Scientist: The target is a DUF2147 domain-containing protein from Burkholderiales: MMRSMVFLMCSLAALQSAVAATASDVTGLWRSADGQAIIEFKACPDAPSAICGTLVWETTADKADTSCGVHIAKLKSFDGEAWRDGWVYDPRNNKYYKGVVRTNEKGLLIRAYIGTEMLGETEQLTREASLPTAPVCKK

The starting binder is a nanobody: EVQLVESGGGLVQPGRSLTLSCAASGFKGSFGTMGWYRQAPGKQRELVAAIDRLETNYADSVKGRFTISRDNAKNSIYLQMNSLRPEDTALYYCAALELKREIEYWGQGTQVTVSS

This is the structural model for those sequences.
């Protein structure tokens, strides 16, 4: 009756550690869900502890009403999962919302809300290695 | 006029299941986000579950028991509630967000009572 110990050693379950998000995961170039714009996230020039998003390319970059150079987001704090305490701006609507910015396995998630964070809308952006060569944002 | 109409509430025994439905009318197109909230007597309204185009969110107290789903063609959401407990007793209401106009819509609610 003393042979059951081998069975416990054979029941090995490999647990994979969850990969924790870091504040820098959001940096770089990100293409919008409709493919028509690319947003660059990086430390804010005037507030290095905050993260800033800027529209750096769009399909209409050569038009007079281009959103090139528009500041899309500023978020002031990272809580170990997401950037919060800031705003996101939609130039199509000329509207500012409260925002949450984070990443997952598929890309960047930008969440906009007005009342509670839990009742908000999320857009997924996909990482870009480099900007398209044309059209060029002149700003 | 936008209206949210909940249905499917009722009196059930603990351990049983219910499905709530919420249909939106008077809105052309689909909401980016809809959700379920509940309020028990003497308590504050709390999130139960929310769904947007990409993600679902659940209160910790309902994870693994409740499932939110949506049908964009019908402008509707559903809440499948399994393994119901007396503490799930509440008025459940539907909410929707029209972000472009900064409007939150709320239904009148449907009562769920879990009692042995």
């Amino acid at each position: 009756m003393m042979r059951s110990m081998v069975f416990l050693m054979c029941s090995l379950a490999a647990l994979q550690s969850a990969v924790a998000a870091t504040a820098s995961d959001v940096t770089g170039l990100w293409r919008s869900a409709d493919g028509q714009a690319i947003i660059e996230f990086k430390a804010c020039p005037d507030a290095p502890s905050a993260i800033c998003g800027t529209l750096v390319w769009e399909t209409t970059a050569d038009k007079a009403d281009t959103s090139c150079g528009v500041h899309i987001a500023k978020l002031k704090s990272f809580d170990g999962e997401a950037w919060r305490d800031g705003w996101v701006y939609d130039p199509r609507n000329n509207k500012y919302y409260k925002g949450v910015v984070r990443t997952n396995e598929k890309g960047l998630l930008i969440r906009a809300y007005i009342g509670t964070e839990m009742l908000g809308e999320t857009e997924q952006l996909t990482r870009e290695a480099s900007l398209p060569t044309a059209p060029v944002c002149k700003k | 006029e936008v209206q949210l109409v909940e249905s499917g509430g009722g009196l059930v025994q603990p351990g049983r299941s219910l499905t709530l439905s919420c249909a939106a009318s008077g809105f052309k197109g689909s909401f980016g986000t809809m959700g379920w909230y509940r309020q028990a007597p003497g308590k504050q309204r709390e999130l139960v579950a929310a769904i947007d185009r990409l993600e679902t969110n659940y209160a910790d107290s309902v994870k693994g028991r409740f499932t939110i789903s949506r049908d964009n063609a019908k402008n509707s959401i559903y809440l499948q509630m399994n393994s119901l407990r007396p503490e799930d007793t509440a008025l459940y209401y539907c909410a929707a967000l029209e972000l472009k106009r900064e409007i939150e819509y709320w239904g009148q609610g449907t009562q769920v009572t879990v009692s042995s």

Where do they meet?

Colleague: The site spans target strands bearing K95, Y97, R102, R111, E121 and T122, and a loop bearing I114, M118, L119 and G120. The nanobody, numbered sequentially rather than by an antibody scheme, sets CDR2 against the arginines, CDR1 against G120, and CDR3 against Y97 and I114. All structures and binding changes here are computed predictions, not measurements.

Scientist: Each design builds on the best so far, the incumbent. How would you classify R53V/E104R?

Colleague: As strongly affinity-reducing, by prediction. Binder R53 only grazes target E121, while E104 rests against target I114 and L119. The variant has no reliable placement, so its contacts are unknown and neither swap can be singled out.

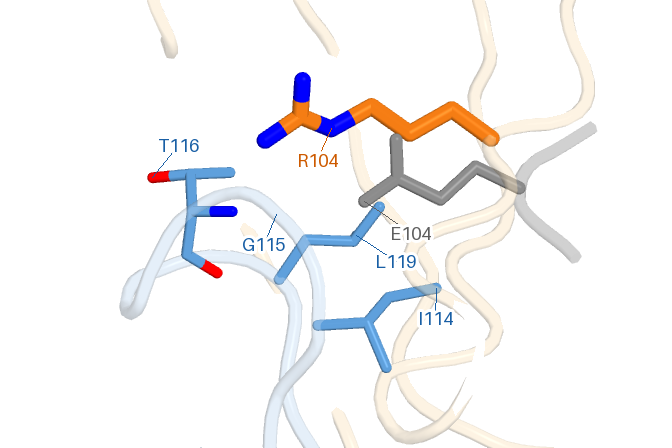
E104R overlaid on the earlier pose near target I114 and L119, with the old side chain gray, the new one orange and target residues blue. Only one of the repeated predictions is pictured each time, with dashes for its possible hydrogen bonds; the description keeps to bonds found in a majority of the models.

Scientist: Should A50E/L99N go into affinity maturation?

Colleague: No, predicted binding falls sharply. In CDR3, L99 lies against target Y97, A112 and E121, and its backbone hydrogen-bonds to Y97. Binder A50 skims target M118. No dependable pose emerges, though putting polar groups beside these largely nonpolar surfaces could be costly.

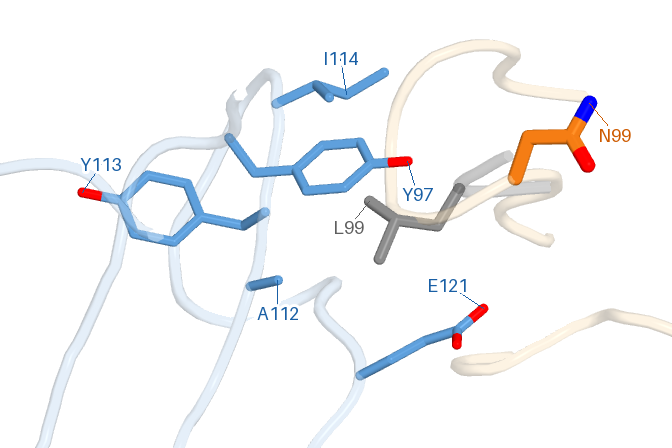
L99N overlaid on the earlier pose near target Y97, A112 and E121.

Scientist: Would you expect T33A/E102G to help engagement?

Colleague: Yes, it is predicted to help, and it becomes the incumbent. In CDR1, alanine still meets target G120 but loses threonine's hydrogen bond to that backbone. In CDR3, glycine gives up a salt bridge to target K95 and most contact with I114. These losses don't explain the gain; perhaps the polar groups cost more to strip of water than their bonds repay.

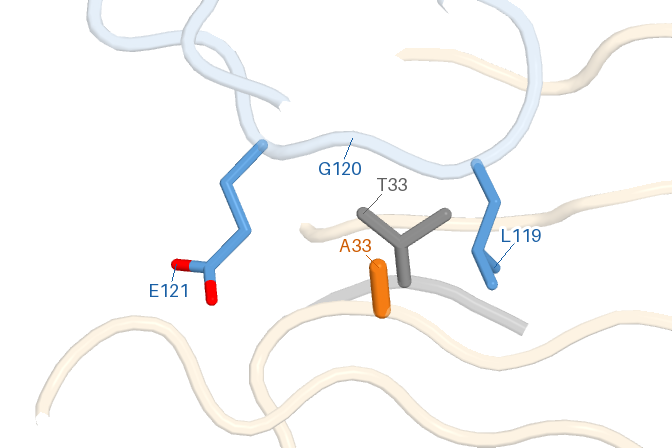
T33A beside target L119, G120 and E121.

Scientist: How does L54V/E104L classify?

Colleague: As affinity-enhancing in the prediction, so both swaps carry forward. In CDR2, valine keeps target T122 but lets go of E123 and Q124. Binder L104 only brushes target L119, which now meets binder Y37 and A50. Removing a charge beside that leucine may let it settle, though neither swap is tested alone.

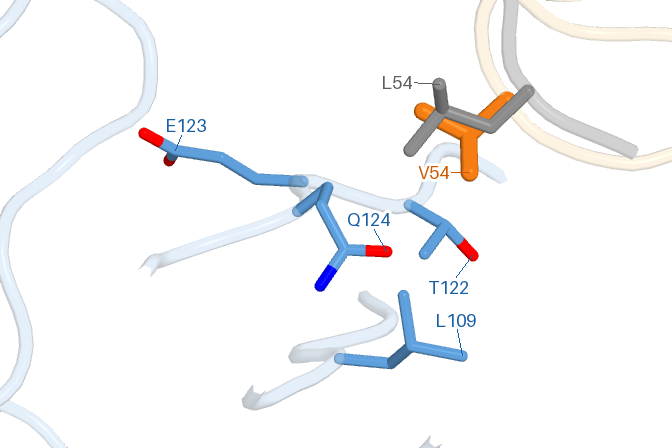
L54V beside target L109, T122, E123 and Q124.

Scientist: Does A50V/N57V belong in the maturation round?

Colleague: No, modelled binding is much weaker. In CDR2, V57 still touches target M118 but cannot make asparagine's hydrogen bond to its backbone. Target L119 loses binder positions 50 and 37, while gaining L104. The missing bond or crowding at 50 could be responsible.

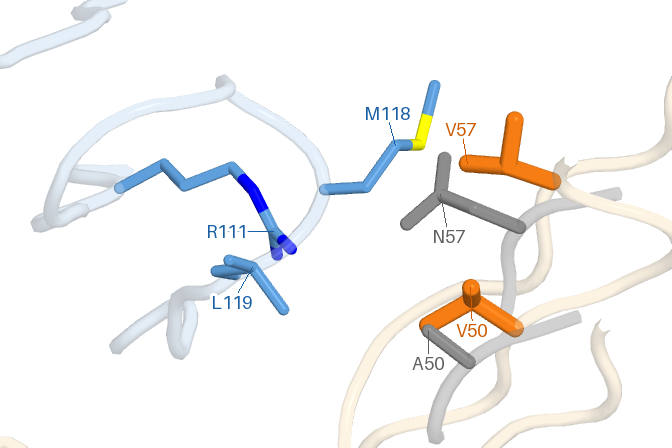
N57V and A50V beside target R111, M118 and L119.

Scientist: Should G32I/L99Y help the binder engage?

Colleague: No, it is expected to hinder greatly. Binder I32 adds a backbone hydrogen bond to target E121, and Y99 bonds to target D90. But position 99 loses target I114, and binder D52 comes close to the like-charged E121. The new bonds apparently fail to offset poorer packing and repulsion.

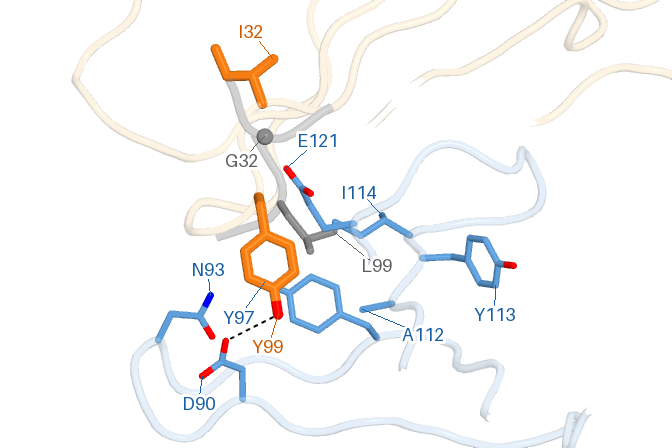
L99Y and G32I beside target D90, Y97, I114 and E121.

Scientist: Where would you place G32R/V54I?

Colleague: Predicted neutral, so the incumbent stays. Arginine in CDR1 turns a faint contact with target E121 into a salt bridge, and isoleucine meets target T122 as valine does. Water competes for charged groups, which may explain why an extra bridge brings no evident benefit.

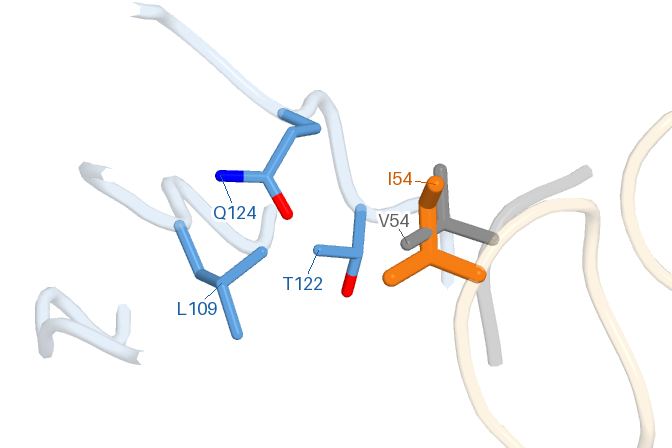
V54I beside target L109, T122 and Q124.

Scientist: Would you take L99H/K100N into maturation?

Colleague: No, it seems to undermine computed binding severely. Histidine hydrogen-bonds to target E121 but gives up leucine's contacts with target Y97 and I114. Binder N100 replaces packing against target N93 with a backbone hydrogen bond. Polar bonds again look like poor substitutes for a nonpolar fit.

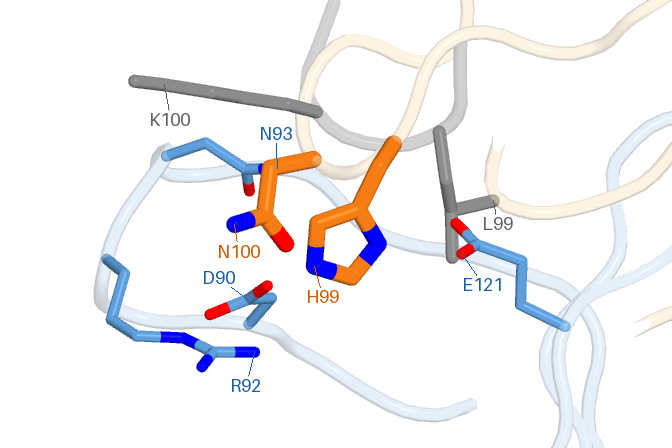
L99H and K100N near target N93 and E121, with the old binder overlaid on the new pose.

Scientist: Is A33S/E55V likely to aid engagement?

Colleague: No, the prediction is weaker binding. In CDR2, E55 forms salt bridges with target R102 and R111 and a hydrogen bond with T122; valine retains only packing against T122. Binder S33 restores the bond to target G120. Losing the charge pairing is a plausible cost, but serine may contribute.

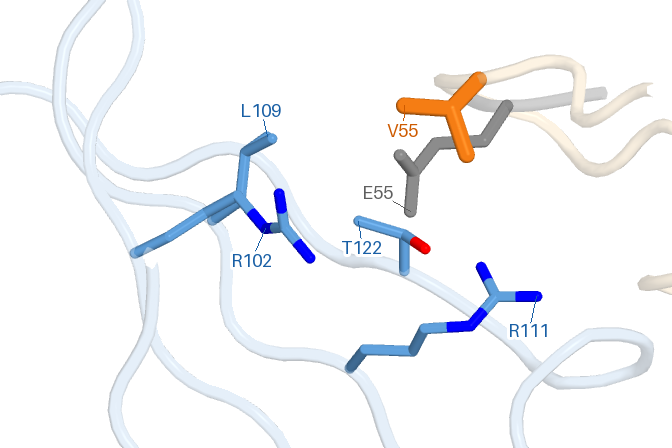
E55V beside target R102, R111 and T122.

Scientist: Which class does L99Y/G102W fall into?

Colleague: Affinity-reducing, by a wide predicted margin. Where glycine hardly reaches target I114, tryptophan spreads across Y97, A112, I114 and their neighbors. Binder Y99 is left just grazing target E121, without its backbone bond to Y97. Tryptophan seems to take over leucine's patch without replacing its contribution.

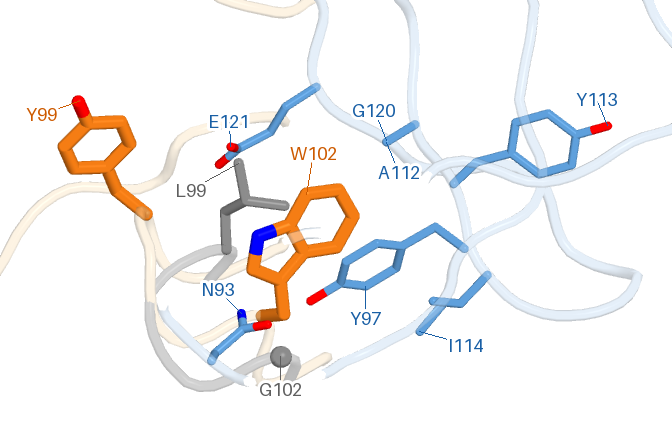
G102W and L99Y near target Y97, I114 and E121, with the old binder overlaid on the new pose.

Scientist: Is A33S/I103T one for maturation?

Colleague: No, expected binding drops. Serine hydrogen-bonds to the backbone of target G120, where alanine makes only light contact. Binder position 103 has no lasting target contact either way. That bond may be unprofitable, or threonine may disturb the shape of CDR3; the contacts can't decide.

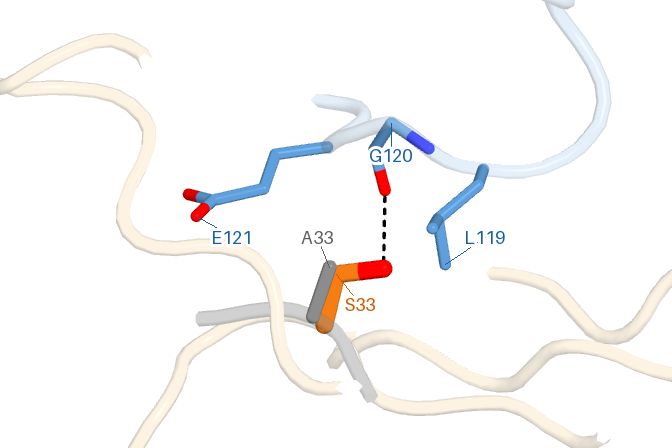
A33S beside target L119, G120 and E121.

Scientist: Would A33Y/G102T help it engage?

Colleague: No, predicted engagement seems unaffected, and the incumbent stands. Tyrosine rests on target L119 and threonine on target I114, firming up faint contacts. However, binder Y37 and A50 lose L119, so packing may simply be redistributed.

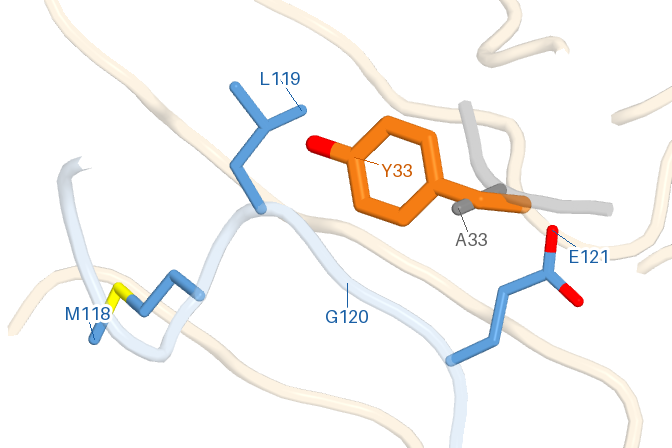
A33Y beside target M118, L119 and G120.

Scientist: How would you rate A59I/K100S?

Colleague: As affinity-enhancing in the model, making it the new incumbent. In CDR2, isoleucine lies against target M118, which alanine scarcely reaches. Serine loosens the CDR3 contact with target N93, and binder L99 gains target Y113. Covering the methionine with a nonpolar side chain is an attractive explanation, although the swaps share the result.

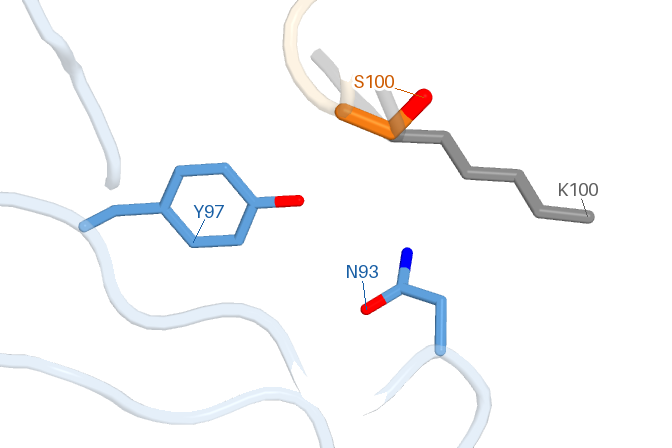
K100S beside target N93 and Y97.

Scientist: Should maturation include A50F/V54K?

Colleague: No, it lowers predicted binding. Phenylalanine meets target L119 as alanine does, and lysine reaches target Q124 as well as T122, but binder L99 loses target Y113. Bulk at 50 may shift the fit, or lysine may be unwelcome near the target's arginines.

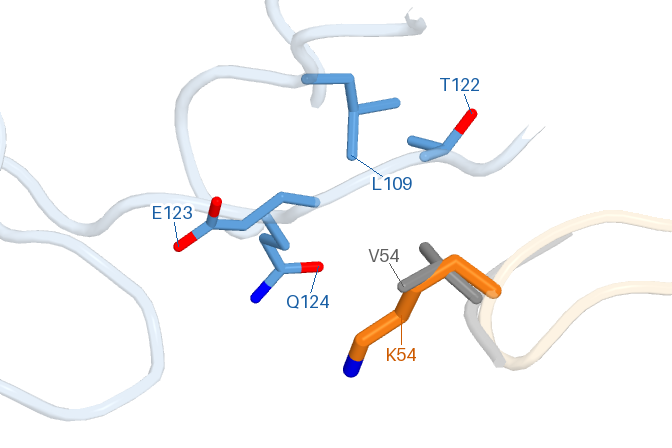
V54K beside target L109, T122 and Q124.

Scientist: Do you expect D52S/G102Y to aid engagement?

Colleague: No, I expect it to hinder badly. In CDR2, D52 pairs with target R111 and sits against G120 and E121, while binder G102 skims target I114. The variant cannot be placed with confidence. Serine lacks the charge for that bridge, and tyrosine may crowd CDR3.

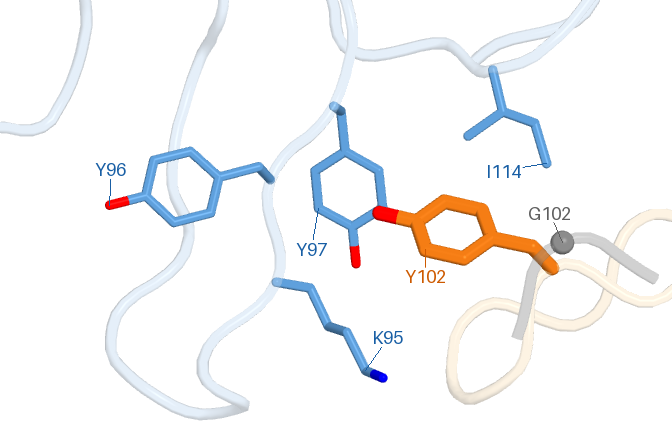
G102Y overlaid on the earlier pose near target K95, Y97 and I114.

Scientist: What is your classification of E55V/Y58R?

Colleague: Affinity-reducing, as computed. Valine again forfeits the bridges to target R102 and R111 and the hydrogen bond to T122. Binder position 58 only brushes target M118 before and after. The lost acid is the likelier cause, and new bonds from binder D52 to T122 apparently don't compensate.

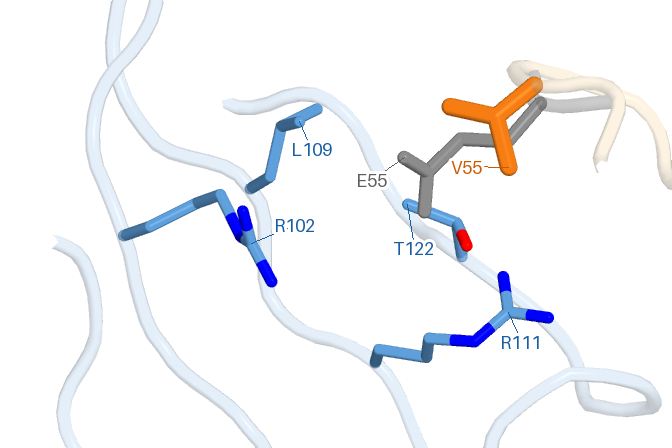
E55V among target R102, L109, R111 and T122.

Scientist: Should D52G/L99F enter maturation?

Colleague: No, predicted binding is far poorer. Glycine removes the acid facing target R111, and phenylalanine puts a rigid ring where leucine fits against target Y97, A112, Y113 and I114. Either could hurt, but without a trustworthy pose the cause stays open.

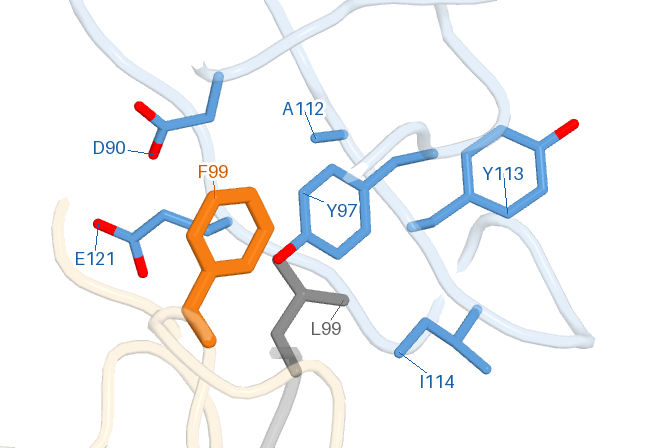
L99F beside target Y97, A112, Y113 and I114.

Scientist: Which design is best overall?

Colleague: The one carrying T33A/L54V/A59I/K100S/E102G/E104L, predicted to bind far better than the start, with a confidently modelled interface: EVQLVESGGGLVQPGRSLTLSCAASGFKGSFGAMGWYRQAPGKQRELVAAIDRVETNYIDSVKGRFTISRDNAKNSIYLQMNSLRPEDTALYYCAALELSRGILYWGQGTQVTVSS

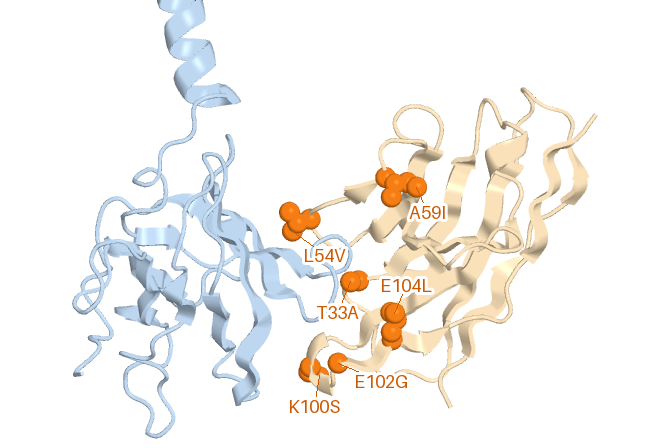
The whole final complex, with the target pale blue, the binder pale orange and side chains that differ from the start as orange spheres.

Scientist: So what does this target want from a binder?

Colleague: The predictions favor acids facing its arginines: binder D52 against R111, and E55 against both R102 and R111. Beside them, binder R53 pairs with target E121, and V54 rests on target T122. They also favor leucine at binder 99, on the target patch around Y97 and I114. Every design replacing it fares far worse, whether the substitute is polar or aromatic.

The target's loop suits a mostly nonpolar cover, with binder L47, N57 and I59 around M118, A50 and L97 against L119, and A33 on G120. Small residues suffice at binder 100 and 102, and the favored design has leucine rather than a charge at 104.

Because the swaps come in pairs, these preferences are inferences. Still, the predictions argue against removing the acids at binder 52 and 55, enlarging 50, putting large rings at 102, or trading the packing of L99 for extra hydrogen bonds.